Substitutions in a nanobody designed against ClpS

The target is the ATP-dependent Clp protease adapter protein ClpS from Mesorhizobium.

Target sequence: MPPETVTKPRVKVKPKTERPKLHKVILVNDDFTPREFVVMVLRAEFRLTDDQAYRVMITAHQKGVCVVSVYPKDVAETKATRATDAGKAAGFPLMFTTEPET

Starting nanobody, numbered sequentially rather than by an antibody scheme: QVQLVESGGGLVQPGGSLRLSCAASGFTFPILSMGWYRQAPGKQRELVARFITESITIYADSVKGRFTISGDNAKNTVYLQMNSLKPEDTAVYYCNARARISGDSYEVQDYWGQGTQVTVSS

A model of the two together, with the target as the first chain:
Amino acid sequence: MPPETVTKPRVKVKPKTERPKLHKVILVNDDFTPREFVVMVLRAEFRLTDDQAYRVMITAHQKGVCVVSVYPKDVAETKATRATDAGKAAGFPLMFTTEPET
Amino acid sequence: QVQLVESGGGLVQPGGSLRLSCAASGFTFPILSMGWYRQAPGKQRELVARFITESITIYADSVKGRFTISGDNAKNTVYLQMNSLKPEDTAVYYCNARARISGDSYEVQDYWGQGTQVTVSS
Repeated sequence: MPPETVTKPRVKVKPKTERPKLHKVILVNDDFTPREFVVMVLRAEFRLTDDQAYRVMITAHQKGVCVVSVYPKDVAETKATRATDAGKAAGFPLMFTTEPET
Repeated sequence: QVQLVESGGGLVQPGGSLRLSCAASGFTFPILSMGWYRQAPGKQRELVARFITESITIYADSVKGRFTISGDNAKNTVYLQMNSLKPEDTAVYYCNARARISGDSYEVQDYWGQGTQVTVSS
């Protein structure tokens, strides 16, 4: 009688190609962009609620910067560029930057 | 040639309405935003409204609730619906487009239409 089975080779799910690390999108405070406009951009581009957008704006005002959200690198860079361009489109020095989360 | 073509101005009684249109053509790089400015005799040109996206618009405090700006991205066109017009709204209204100078420039440039007269008078 053969010994109780050798377990089937386990197929581990190999990770696919390593994903790009997540990147933060960061709102940088300035003294010239109206608060209402900052909130409008946060809601439109990053889909924040009114309360979330207000808190991000206030935190950036108080601490100089605030993390808005995190995304894969290409998405984070695209969103930061669009949001910064909304400021340029309005004539404000509004700035969003990115950096790796880790 | 960059060209901004305005239409829709005219004479209207107080409380009346007008709709301004502006179509842009000849731009090398995409337009970032379009808007309307106005200038009354003896005053500085002031922003009335600016359309950036359907979700991002700017209004002067004096026109909030009365004027509505909208855009048609497919036609590079902006519209200003002006309701509840007051004599204080009398001015030449100028279409403005703001666009990048080059593909990788941080700089933007303003382009202006010829203006259309709006007169609100009894």

All structures and effects on binding described here come from computed models of the complex, not from measurements.

Problem: What does S55->T, in the binder's CDR2, do to the starting design?

Solution: The calculation disfavors it. Serine rests against target A44, whereas threonine only grazes M40 and A44, so its extra methyl group may fit poorly against this helix. The starting design remains the parent sequence.

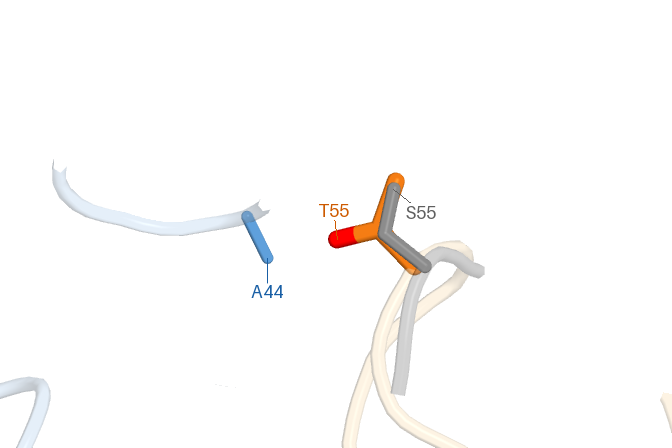
S55->T beside target A44, with the old side chain gray, the new one orange and the target's residues blue. Throughout, dashed lines are the polar contacts of just the one model drawn; the text counts only contacts that most of the models share.

Problem: How does T57->L fare, further along CDR2?

Solution: It too is disfavored and is dropped. Both side chains only brush target M40, and binder R98 gains a hydrogen bond to the backbone of target A90. The contacts do not explain the decline.

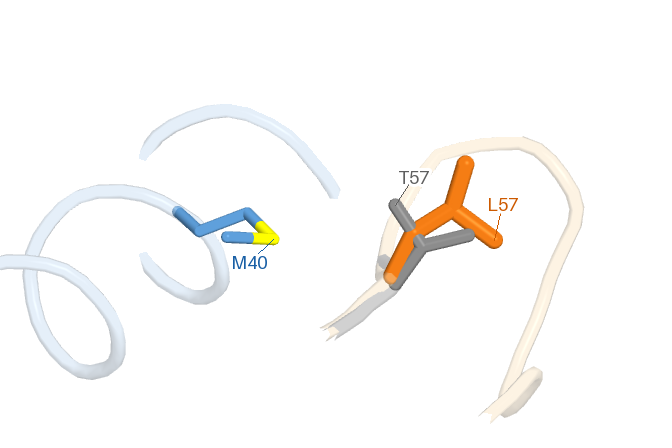
T57->L near target M40.

Problem: What follows from L32->M in the binder's CDR1?

Solution: This substitution is favored and enters the parent sequence. Leucine lies against target K88 and A89; the longer, flexible methionine keeps both and reaches D85, which plausibly accounts for the gain. Elsewhere, binder I52 loses contact with target A86. The bond from binder R98 to target A90 also forms, but it appeared in both disfavored variants too.

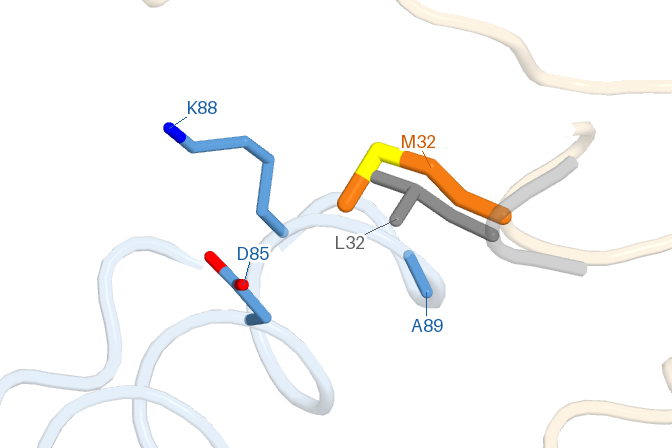
L32->M with target D85, K88 and A89.

Problem: With M32 in place, what is the effect of R50->N in CDR2?

Solution: The calculation strongly disfavors it, so R50 stays. Arginine and asparagine alike make only marginal contact with target A89 and A90, leaving the size of the loss unexplained.

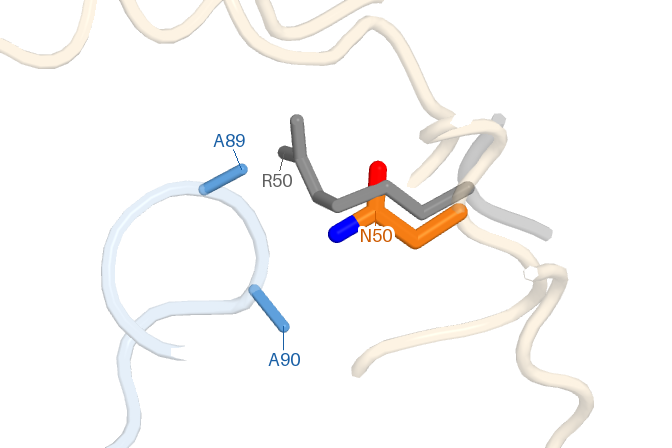
R50->N near target A89 and A90.

Problem: And what of a nonpolar side chain there, R50->V?

Solution: Valine is disfavored as well, though less severely, and is not kept. It has no consistent contact with the target. Since arginine itself has so little, it may matter indirectly, perhaps by supporting neighboring binder loops.

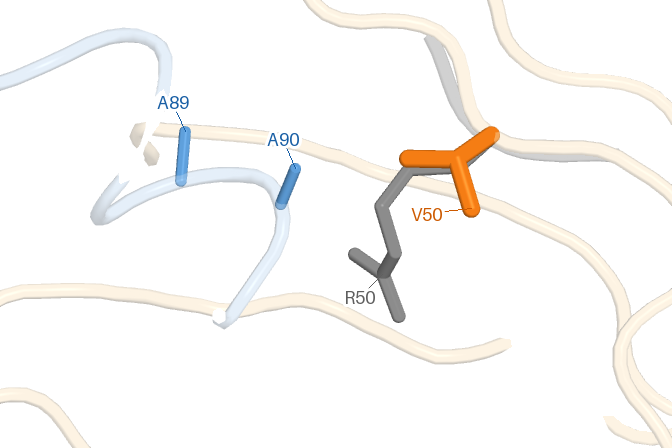
R50->V near target A89 and A90.

Problem: Back in CDR1, how does M32->N compare with the parent sequence?

Solution: It is heavily disfavored, and M32 is retained. No reliable binding arrangement is predicted, so the new contacts are unknown. A short, polar asparagine probably cannot cover target K88 and A89 as leucine and methionine do.

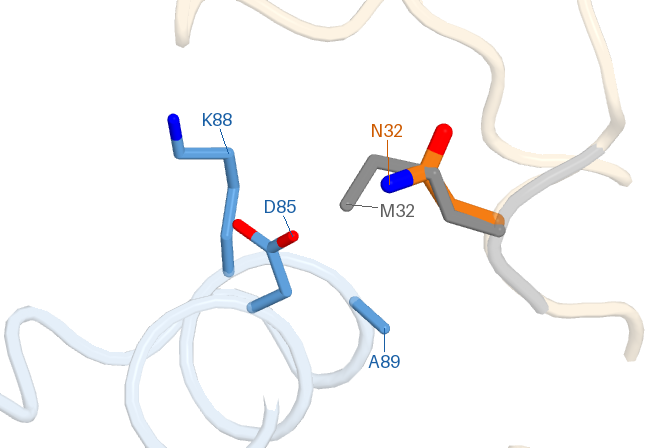
M32->N laid onto the parent's pose, with target D85, K88 and A89.

Problem: What happens when the binder's CDR3 receives R98->Y?

Solution: The variant is strongly disfavored and set aside. Arginine lies against target A89 and hydrogen-bonds to the backbone of A89 and A90. Tyrosine keeps the packing but makes neither bond, and that loss appears to outweigh the renewed contact between binder I52 and target A86.

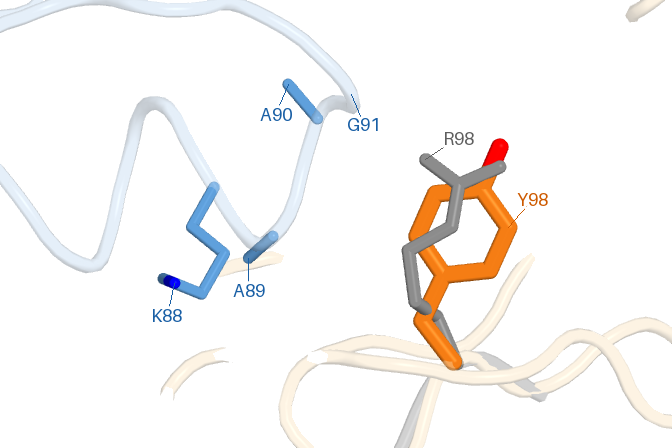
R98->Y with target K88, A89, A90 and G91.

Problem: How does the design respond to a negative charge in CDR2, S55->D?

Solution: The calculation is essentially indifferent, and S55 stays. In the current parent sequence, serine only skims target M40 and A44, and aspartate does the same, while binder I52 regains target A86. Position 55 seems peripheral enough to accept a charge, although branched threonine suited it less well.

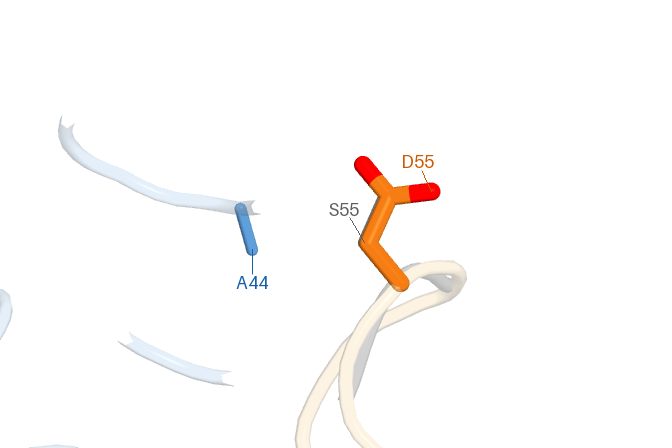
S55->D beside target A44.

Problem: What does the same charge do in CDR3, as R98->D?

Solution: Here it is disfavored by a wide margin and is not adopted. The complex cannot be modelled with confidence. Aspartate is short and cannot donate the hydrogen bonds that arginine offers the backbone of target A89 and A90, a likely cause.

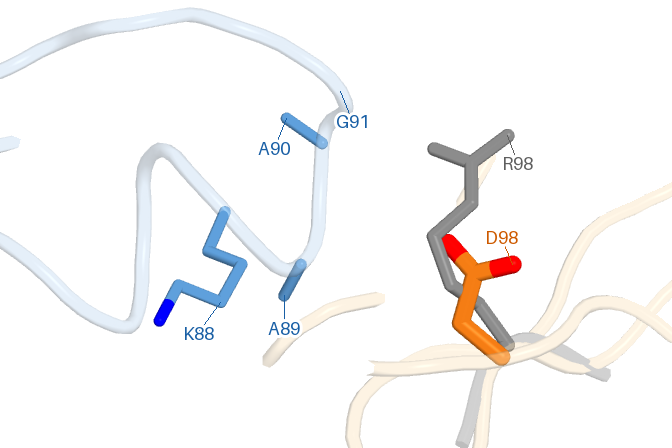
R98->D laid onto the parent's pose, with target K88, A89, A90 and G91.

Problem: What comes of placing an aromatic ring in CDR2 with I56->F?

Solution: The calculation strongly disfavors it, so I56 remains. Isoleucine nestles among target F37, M40, V41 and A44, a hydrophobic helical face. With phenylalanine the binder's placement becomes uncertain, suggesting that the ring is too large or the wrong shape for this patch.

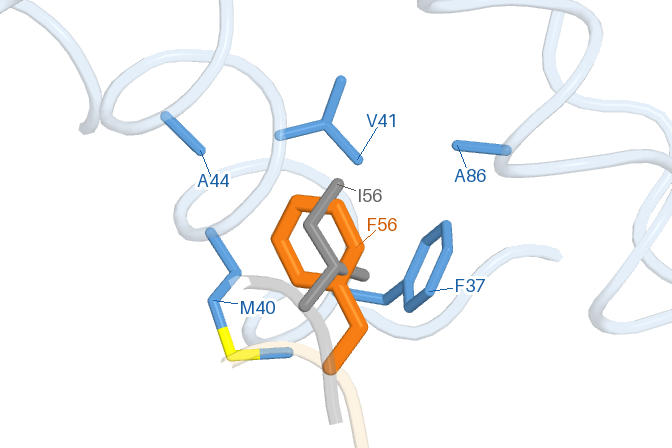
I56->F with target F37, M40, V41, A44 and A86.

Problem: Where does I58->P, also in CDR2, leave the design?

Solution: It is sharply disfavored and discarded. Isoleucine contacts target F37, A90 and F92, while the variant yields no dependable model. Proline probably gives up nonpolar reach and may also distort the binder's backbone.

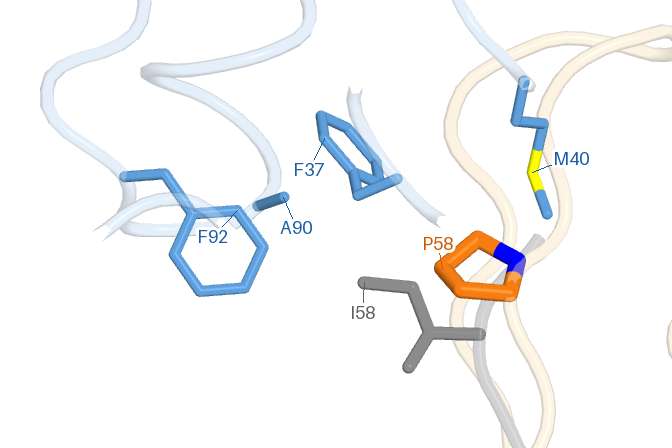
I58->P with target F37, M40, A90 and F92.

Problem: How does proline fare in CDR3, as R100->P?

Solution: It is neither favored nor disfavored, and the parent sequence keeps R100. Arginine forms a salt bridge with target D85 but sits near the like charge of K88. Proline has no lasting target contact, so an attraction and a repulsion may cancel as both disappear. Other contacts shift too. Binder R98 trades its packing against target A89 and its bond to A90 for a bond to the K88 backbone, binder Y106 loses its backbone hydrogen bond to target K88, and binder I52 regains target A86.

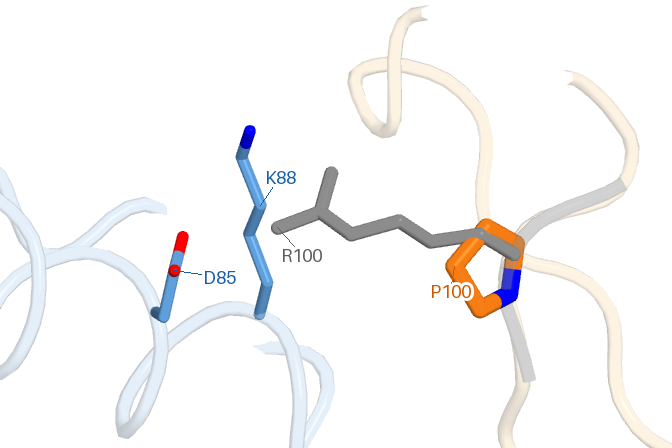
R100->P with target D85 and K88.

Problem: What is the verdict on I52->Y in the binder's CDR2?

Solution: Tyrosine is strongly disfavored, and I52 is kept. Isoleucine fits against target F37, A89 and A90, where the small alanines allow a close approach. The variant has no trustworthy placement, perhaps because a bulky ring with a polar tip cannot be accommodated.

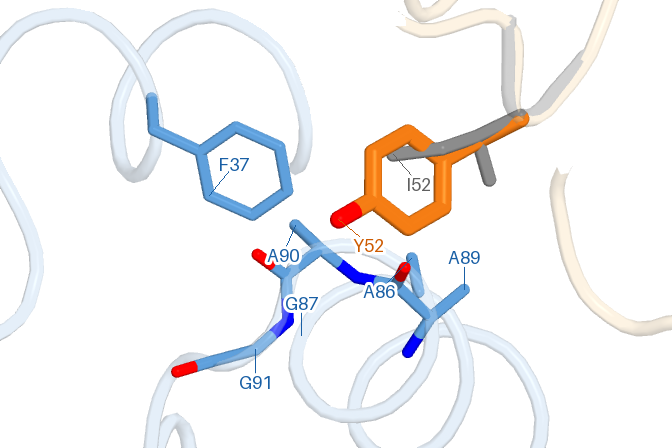
I52->Y laid onto the parent's pose, with target F37, A86, G87, A89, A90 and G91.

Problem: Returning to binder position 58, what does I58->K do?

Solution: The calculation heavily disfavors it, leaving the parent sequence unchanged. No convincing complex emerges. Lysine would bring a charge to the nonpolar patch of target F37, A90 and F92; together with the proline trial, this suggests a need for isoleucine's hydrophobic bulk.

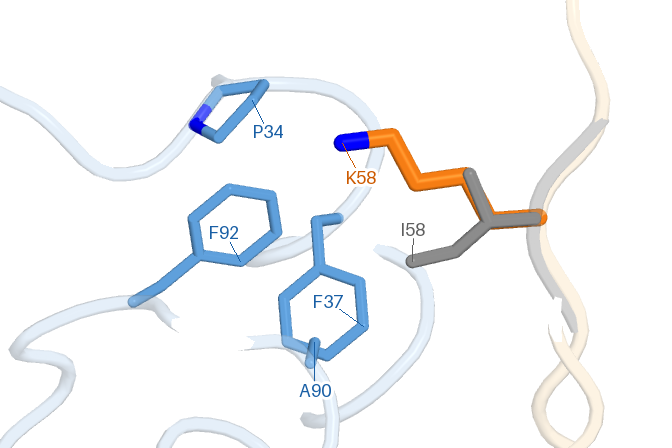
I58->K laid onto the parent's pose, with target P34, F37, A90 and F92.

Problem: How is S33->P received in CDR1?

Solution: It is strongly disfavored and goes no further. Serine touches target A89 and hydrogen-bonds to its backbone, whereas the variant cannot be positioned reliably. Proline has neither a hydroxyl nor a backbone NH, so it presumably forfeits that bond and may reshape the loop.

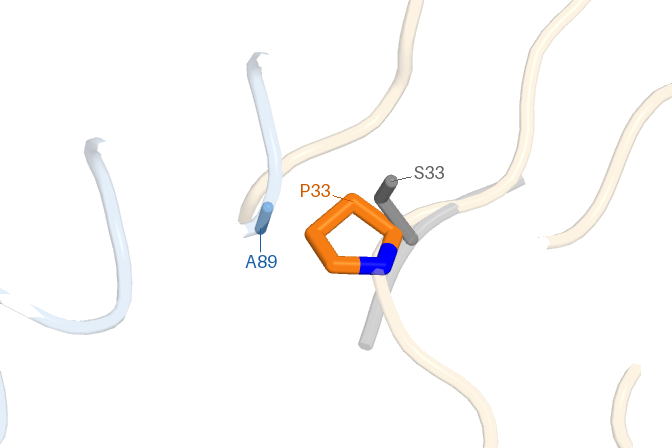
S33->P laid onto the parent's pose, with target A89.

Problem: What results from Y106->D in the binder's CDR3?

Solution: The calculation favors it, and D106 joins M32 in the parent sequence. Tyrosine engages target K88 through a backbone hydrogen bond; aspartate forms a salt bridge with it instead. Pairing opposite charges is the likely benefit, particularly with the positive binder R100 close to that lysine.

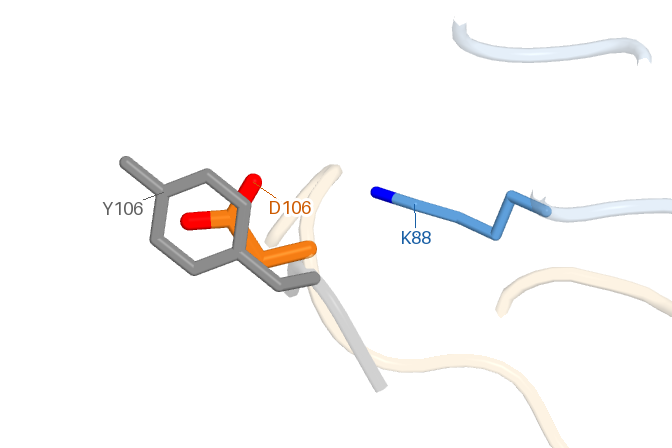
Y106->D beside target K88.

Problem: On this new parent sequence, how does R98->L perform in CDR3?

Solution: It is disfavored by a large margin, so R98 stays. The predicted arrangement is unreliable. Leucine's side chain cannot hydrogen-bond to the backbone of target A89 and A90, and the tyrosine, aspartate and leucine trials all point to a need for arginine's reach and donor groups.

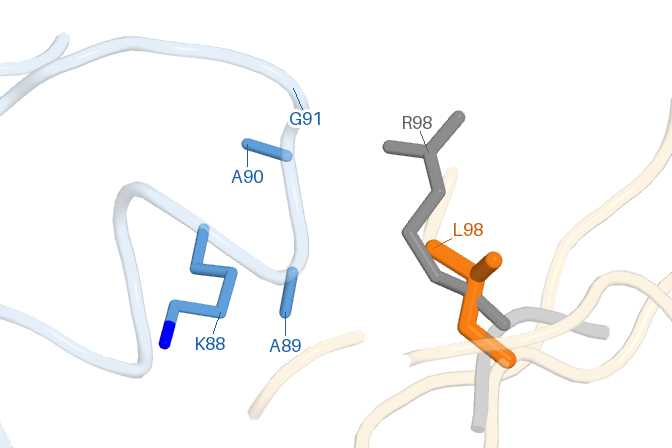
R98->L with target K88, A89, A90 and G91.

The best design overall carries L32->M/Y106->D. The calculation strongly favors it over the starting nanobody, and its interface is predicted with confidence.

Final sequence: QVQLVESGGGLVQPGGSLRLSCAASGFTFPIMSMGWYRQAPGKQRELVARFITESITIYADSVKGRFTISGDNAKNTVYLQMNSLKPEDTAVYYCNARARISGDSDEVQDYWGQGTQVTVSS

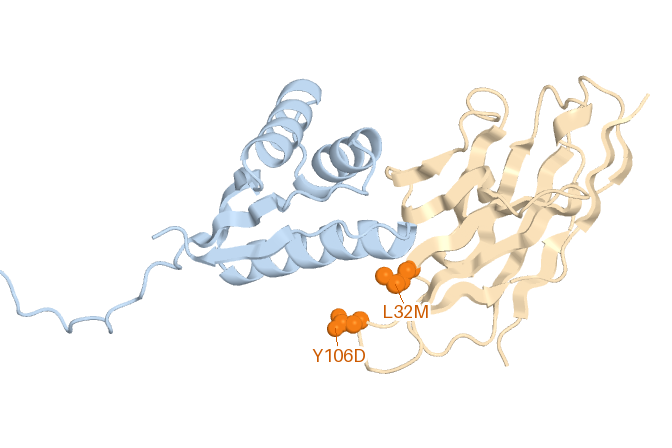
The whole final complex, with the target pale blue, the binder pale orange and the side chains changed by L32->M/Y106->D as orange spheres.

What, then, does this target want from a binder? The predictions favor branched aliphatic side chains at binder positions 52, 56 and 58, covering the nonpolar surface around target F37. They also favor hydrogen-bond donors for the backbone at the target's helix end, with binder S33 engaging target A89 and binder R98 engaging both A89 and A90. Near target K88, they prefer a long, nonpolar methionine at binder position 32 and a negative charge at 106. Salt bridges from binder K64 to target E36 and from binder R100 to target D85 add to the modelled interface, although the first is untested and the second appears dispensable.

The predictions argue against aromatic rings at binder positions 52 and 56, proline at 33 or 58, lysine at 58 and a short polar residue at 32. They favor keeping both R98 and R50, and avoiding threonine at 55 and leucine at 57: even a binder residue with little target contact is not necessarily free to change.